Student: What surface does this nanobody cover on its target, an ABM domain-containing protein?

The target sequence is: MTAVQFVLIIHDVADYDAWKAVFDDAASLRRDAGELSYQVLCDDTDPNRVVHFSQWRSLAEARNFFESERLVEIRAHAGVESPAFLYLNQRASGDLRRSPTSLGVGAGRKQCAVEPGG

The starting binder is: EVQLVESGGGLVQPGRSLTLSCAASGFSIRFNLMGWYRQAPGKQRELVAAIISSSTRYADSVKGRFTISRDNAKNSIYLQMNSLRPEDTALYYCARMLYNGKGIEVLVWGQGTQVTVSS

Backbone model:
């Protein structure tokens, strides 16, 4: 059992479309460095306040990648300002969604027999 | 040494097409903001188009007629200019740029290539 590890980066970007294009172009660099998955989120009142929340193979590799001179330069050209970094270990997770229920299926039918189309 | 060398300018008739090229040396264009400016006689230099990775941006006067593109393997950017008009007549400059908190700052200019649209 190993901790699931994340990086959260909050930064202001000068132009979201430009930033996102660079972010996507650099995906192979992040994958090779140890990024496993990501979410890109924006502040609901400032679409240029962008959050990069990602799962990483190790935080040591993540630090080495994001703090490298190469990444500092890439962020500068993409118009990133004043990034804040959090290197995180997951302590808990959960799912609070209610399960879908059968819709209108009468008595005497197996509810669990309703299969997805796949 | 960082250099930008434009080519492809010339005299063309209205309604025709022309492709400008800009070869960069001394740096990789990947992850750099690159673009085209133009300066018509008696006018200020204006941004025509910009590209960084897959993101492109155009001046309103050229949207739908001009397309900026890049080729990382050739370390070059291009401007495809369709449906040319006499008002597109200008000296066209390739530029290496960056975004900053105040907009776009040009770091390097090319020498320029003349485009003349005339009957």
């Amino acid at each position: 059992m190993t901790a699931v590890q994340f990086v959260l980066i909050i930064h202001d970007v000068a132009d979201y479309d430009a930033w996102k294009a660079v972010f996507d172009d650099a995906a192979s660099l992040r994958r090779d460095a140890g990024e496993l998955s990501y979410q890109v989120l924006c502040d609901d009142t400032d679409p240029n306040r962008v959050v990069h929340f990602s799962q990483w193979r190790s935080l040591a590799e993540a630090r080495n990648f994001f703090e490298s001179e190469r990444l500092v330069e890439i962020r500068a050209h993409a118009g990133v300002e004043s990034p804040a970094f959090l290197y995180l270990n997951q302590r808990a997770s959960g799912d609070l969604r209610r399960s879908p229920t059968s819709l209108g299926v009468g008595a005497g039918r197996k509810q669990c027999a309703v299969e997805p189309g796949g | 040494e960082v250099q930008l060398v434009e080519s492809g300018g010339g005299l063309v008739q209205p309604g025709r097409s022309l492709t400008l090229s800009c070869a960069a040396s001394g740096f990789s264009i990947r992850f750099n903001l690159m673009g085209w400016y133009r300066q018509a006689p008696g006018k200020q230099r204006e941004l025509v188009a910009a590209i960084i990775s897959s993101s492109t941006r155009y001046a309103d006067s050229v949207k739908g007629r001009f397309t900026i593109s890049r080729d990382n393997a050739k370390n070059s950017i291009y401007l495809q200019m369709n449906s040319l008009r006499p008002e597109d007549t200008a000296l066209y400059y390739c530029a290496r740029m960056l975004y900053n908190g105040k907009g776009i700052e040009v770091l390097v200019w090319g020498q320029g290539t003349q485009v003349t649209v005339s009957s």

Tutor: It covers two helical stretches and their neighbouring loops, where nonpolar side chains mix with charged ones. The structures and binding effects all come from evaluating computer-generated interfaces, and none is measured. Numbering runs sequentially along each chain, without an antibody scheme.

Student: In the first round, does the S53A variant still hold onto the target as well as before?

Tutor: No, it is predicted to hold on less well. Ser53 in the binder's CDR2 loop rests against target Ala21, Val22 and Asp25 and hydrogen-bonds to Asp25. Alanine keeps only the contacts with Ala21 and Val22, suggesting that the hydroxyl matters.

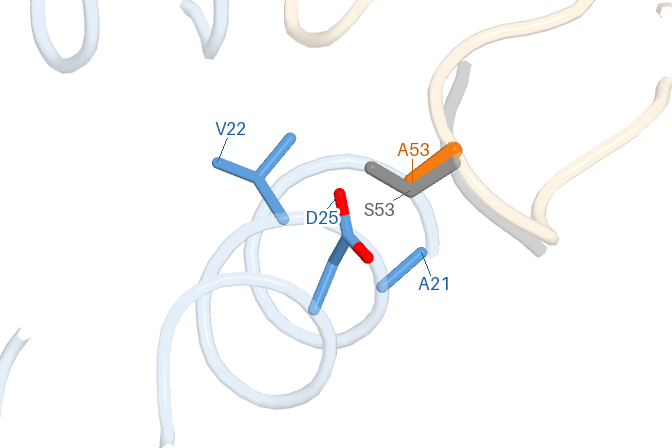
S53A is shown with target Ala21, Val22 and Asp25, with the old side chain gray, the new one orange and target residues blue. In every panel, a dashed line is a polar contact in that particular model; the text goes by what most predictions agree on, which may be fewer bonds.

Student: If S54V goes into the starting binder, is the complex more or less stable?

Tutor: Less stable, in the model. Ser54 in CDR2 only grazes target Ala21. Valine sits against it, but binder Ser53 loses contact with target Val22, so the branched side chain may displace its neighbour.

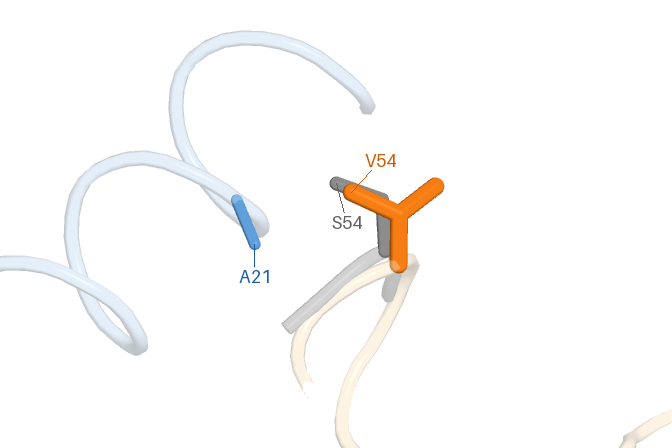
S54V is shown beside target Ala21.

Student: Would S53K be a step backward?

Tutor: Yes, predicted binding worsens greatly. The variant has no reliable placement on the target, so its contacts are unknown. Lysine could pair with an aspartate, but is probably too long for serine's spot beside target Asp25.

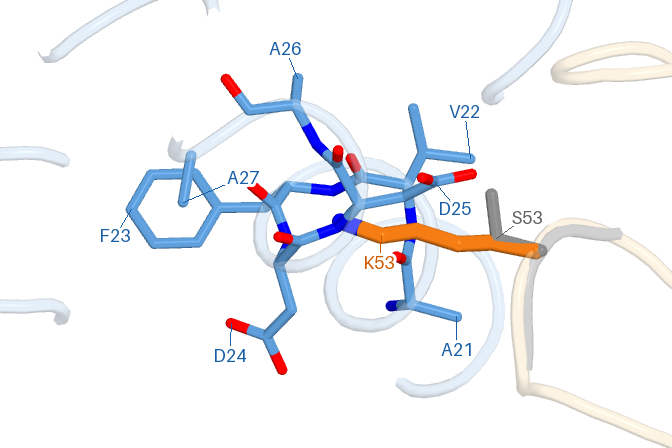
S53K is laid onto the earlier design's pose near target Ala21, Val22 and Asp25.

Student: Does the Y99T variant hold on as well as the start?

Tutor: Yes, about as well, by prediction. Tyr99 in CDR3 lies against target Ala14, Asp15 and Ala18, whereas threonine just brushes Ala14, Ala76, His77 and Gly79. Tyrosine's packing apparently adds little here.

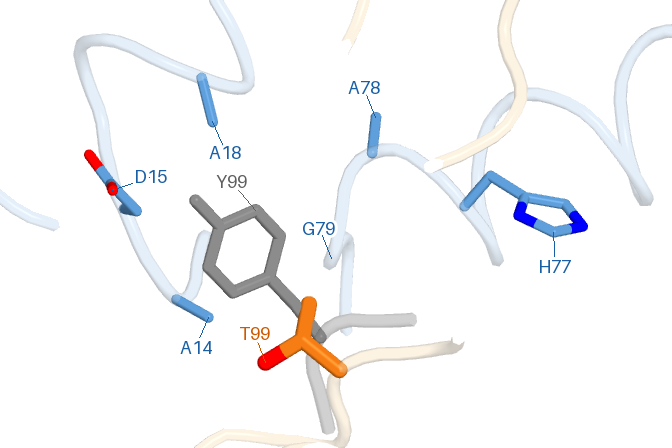
Y99T is shown with target Ala14, Asp15, Ala18, His77 and Gly79.

Student: With Y99F, is the complex more or less stable?

Tutor: About equally stable, as modelled. Phenylalanine meets the same target residues as tyrosine, so the hydroxyl seems dispensable. The start remains the best design so far.

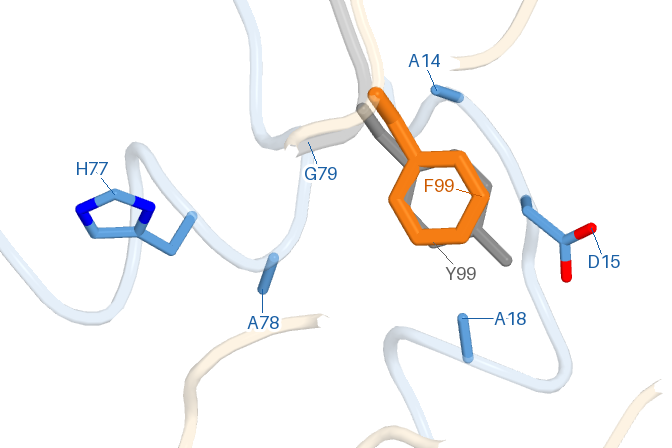
Y99F is shown with target Ala14, Asp15 and Ala18.

Student: Would N32T set the binder back?

Tutor: No, it is a predicted step forward, and it is kept. Both asparagine and threonine at this CDR1 position lean on target His77. The compact, branched threonine may fit better, though the contacts alone don't explain the gain.

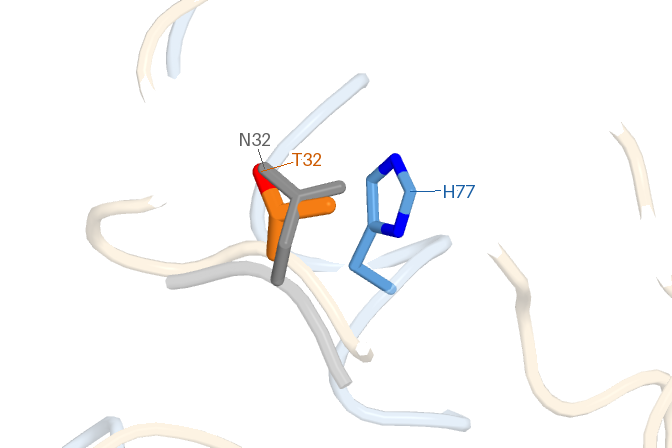
N32T is shown beside target His77.

Student: With Thr32 in place, does the Y99W variant hold on as well?

Tutor: Yes, and even better in the prediction, so it is carried forward too. Tyrosine here touches target Ala14, Asp15, Ala18 and Gly79. Tryptophan trades Ala18 for Ala78 and hydrogen-bonds to the His77 backbone, while binder Leu98 gains contact with target Ala76. The larger ring and its NH donor plausibly suit this spot.

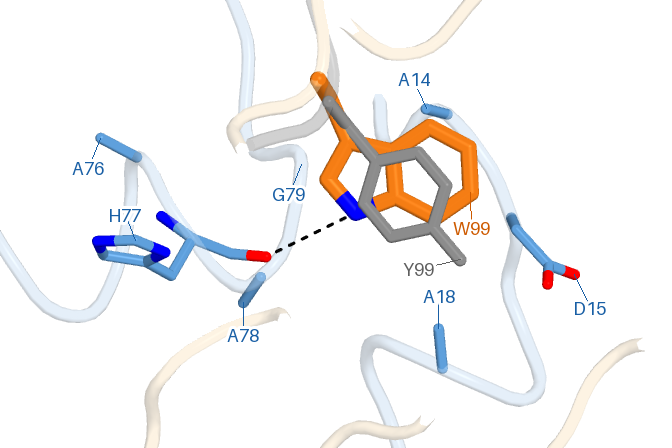
Y99W is shown with target Ala14, Asp15, His77, Ala78 and Gly79.

Student: If I52W is added, is the complex more or less stable?

Tutor: Far less stable, the model suggests, with no dependable bound arrangement. Ile52 in CDR2 nestles against target Ala18, Val22 and His77, where tryptophan probably lacks room.

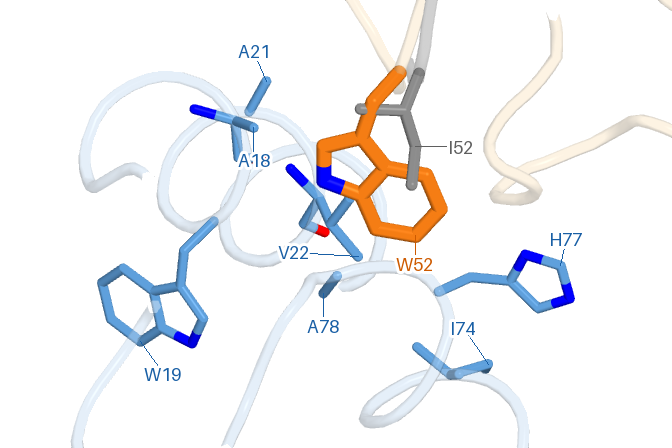
I52W is laid onto the earlier design's pose near target Ala18, Val22 and His77.

Student: Is S55T a step backward?

Tutor: Yes, a large one for predicted binding. Ser55 in CDR2 touches target Ala18; threonine keeps that contact and adds a hydrogen bond to the Asp17 backbone. These contacts don't account for the loss, and an added bond is no guarantee of improvement.

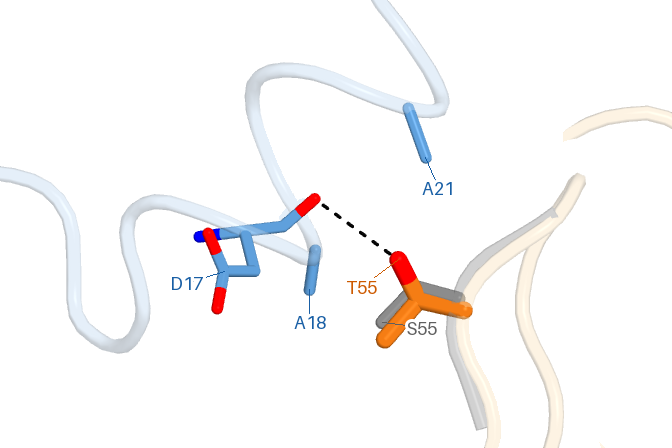
S55T is shown with target Asp17, Ala18 and Ala21.

Student: Does the W99M variant hold on as well as the best design so far?

Tutor: No, its computed hold is weaker. Methionine reaches target Ala14, Asp15 and Ala18, but gives up Ala78, Gly79 and the bond to the His77 backbone. Lacking a ring and a side-chain donor, it seems unable to do tryptophan's job.

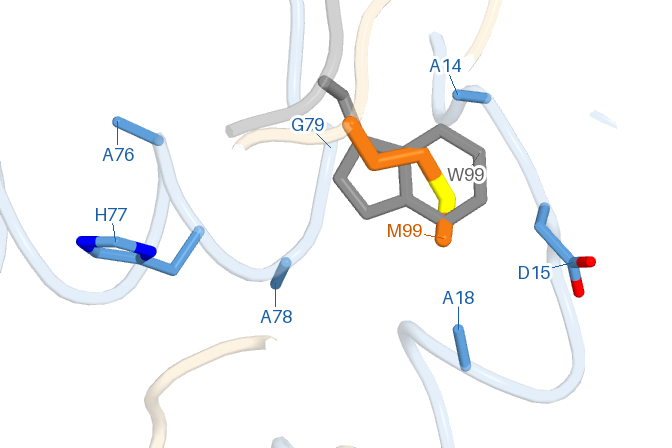
W99M is shown with target Ala14, Asp15, Ala18 and His77.

Student: Would T32A make the complex more or less stable?

Tutor: Much less stable, by prediction. Alanine hardly reaches target His77, which threonine lies against. Binder Arg96 gains a hydrogen bond to His77, but binder Arg30 comes near the target's Arg70. Lost packing and repulsion between positive charges may both contribute.

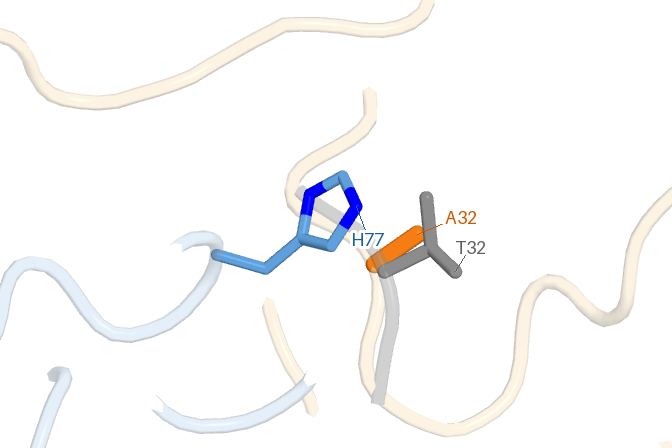
T32A is shown beside target His77.

Student: Would L98S be a step backward?

Tutor: Yes, modelled binding worsens. Leu98 in CDR3 covers target Ala76 and His77, while serine finds no lasting contact. Binder Thr32 and Leu33 also lose their contacts with His77, binder Ser55 leaves target Ala18, and binder Arg30 approaches target Arg70. Leucine may therefore steady the wider interface.

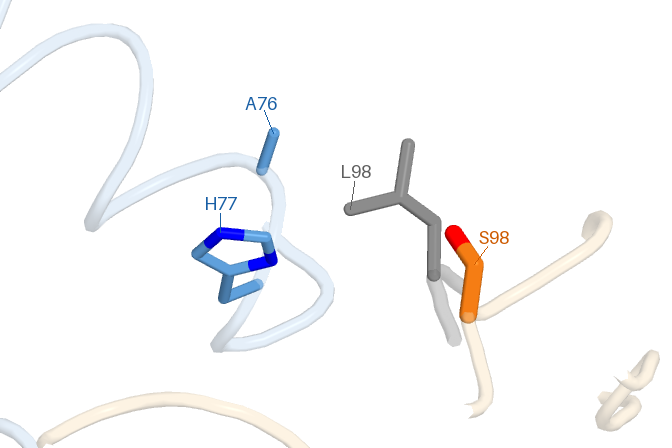
L98S is shown with target Ala76 and His77.

Student: Does the S55Y variant keep its hold on the target?

Tutor: Yes, and it is expected to hold better, so it joins N32T and Y99W in the best design so far. Where serine touches only target Ala18, tyrosine extends across Asp15, Asp17 and Ala18 and hydrogen-bonds to Asp15. That reach seems to outweigh the contacts lost between binder Ile52 and target Ala18, and between binder Trp99 and target Ala78.

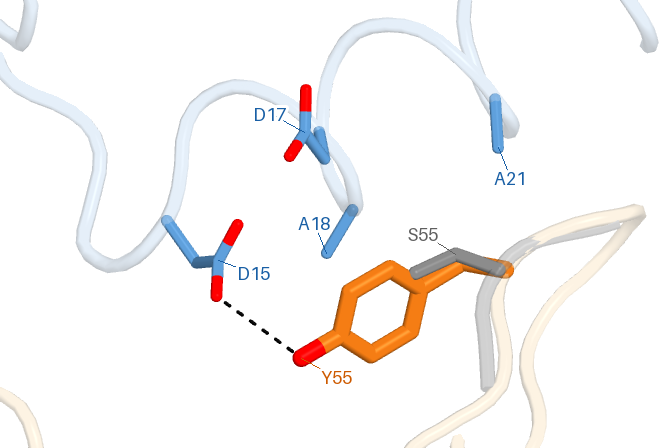
S55Y is shown with target Asp15, Asp17 and Ala18.

Student: If F31E goes into that design, is the complex more or less stable?

Tutor: Far less stable, as computed, and no trustworthy docking emerges. Phe31 in CDR1 presses against target Asp25, Ala26, Leu29 and Ile74. Glutamate would put a negative charge on a mostly nonpolar patch next to an aspartate, which is likely costly.

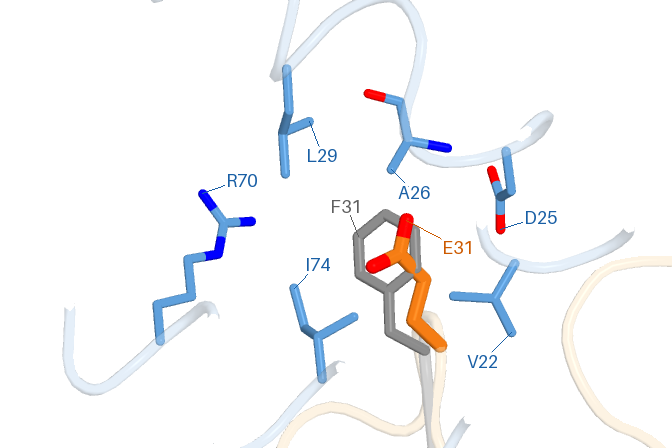
F31E is laid onto the earlier design's pose near target Asp25, Ala26, Leu29 and Ile74.

Student: Does L33T move the binder backward?

Tutor: Yes, predicted binding falls sharply. Leu33 in CDR1 uses its backbone to hydrogen-bond to target His77. Threonine bonds to the His77 backbone, and the backbone of binder Gly101 gains a bond to target Glu81. However, binder Trp99 loses its own bond to His77 and its contact with target Ala18, so disturbing Trp99 may be part of the cost.

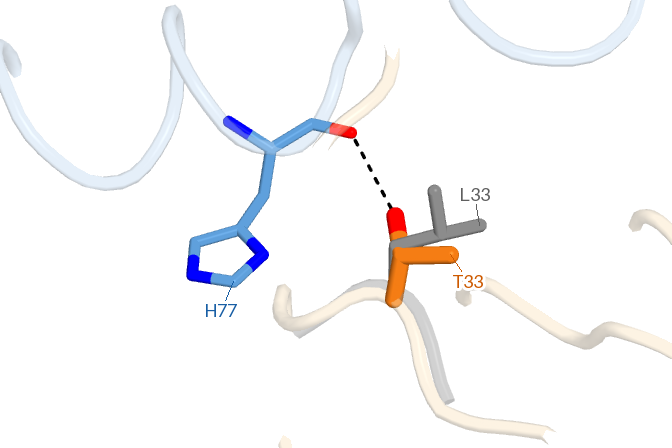
L33T is shown beside target His77.

Student: Does the I52E variant hold on as well as before?

Tutor: No, it is predicted to hold far less well, and its position on the target is uncertain. Isoleucine now rests on target Val22 and His77. Burying a charge there is probably unfavorable; together with I52W, this suggests that both size and nonpolar character matter.

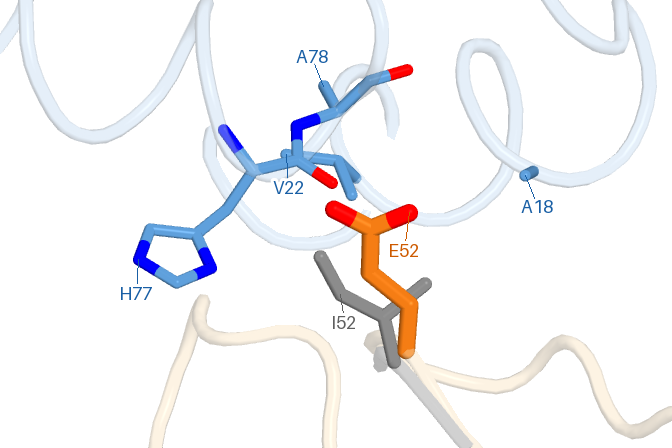
I52E is laid onto the earlier design's pose near target Ala18, Val22 and His77.

Student: With W99Y, is the complex more or less stable?

Tutor: Less stable in the model, so tryptophan stays. Tyrosine retains target Ala14, Asp15 and Gly79 but loses Ala18 and His77, including the backbone hydrogen bond. The salt bridge from binder Arg57 to target Asp15 also disappears. The result agrees with the earlier Y99W round.

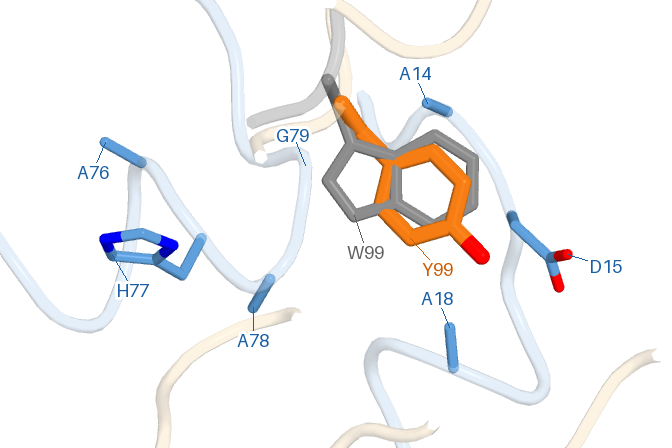
W99Y is shown with target Ala14, Asp15, Ala18, His77 and Gly79.

Student: Which design comes out best overall?

Tutor: The one carrying N32T, S55Y and Y99W. Its predicted binding is far better than the start's, and its interface is modelled with confidence.

Its sequence is: EVQLVESGGGLVQPGRSLTLSCAASGFSIRFTLMGWYRQAPGKQRELVAAIISSYTRYADSVKGRFTISRDNAKNSIYLQMNSLRPEDTALYYCARMLWNGKGIEVLVWGQGTQVTVSS

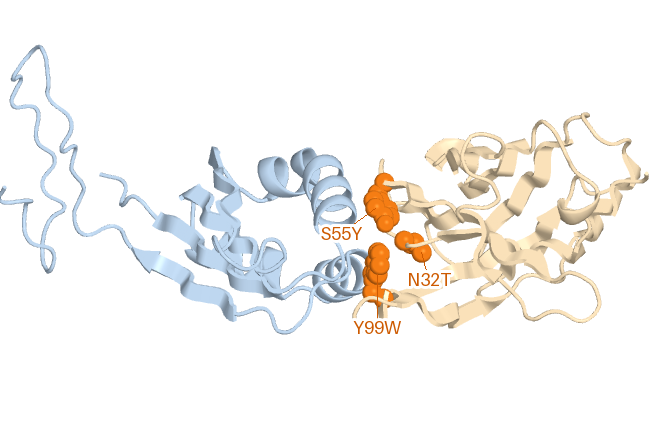
The whole final complex shows the target in pale blue and the binder in pale orange, with the side chains from N32T, S55Y and Y99W as orange spheres.

Student: What does this target want from a binder?

Tutor: The predictions favor surrounding target His77 with packing from binder Thr32, Ile52, Leu98 and Trp99, plus hydrogen bonds from Trp99 and the backbones of Leu33 and Met97. Tryptophan is the best of the residues tried at position 99. They also favor a large nonpolar side chain, binder Phe31, against target Leu29 and Ile74.

The target's acidic residues take polar partners in these models. Target Asp25 pairs with the small hydroxyl-bearing Ser53 and with Arg30 and framework Arg70, all on the binder. Target Asp15 pairs with binder Tyr55 and Arg57, and target Glu73 with binder Arg96, although no round changes these arginines.

On the binder, the predictions argue against negative charge at 31 or 52, much larger side chains at 52 or 53, and trimming 32, 53 or 98. They also disfavor valine at 54 and threonine at 33 or 55, even though each brings a new contact.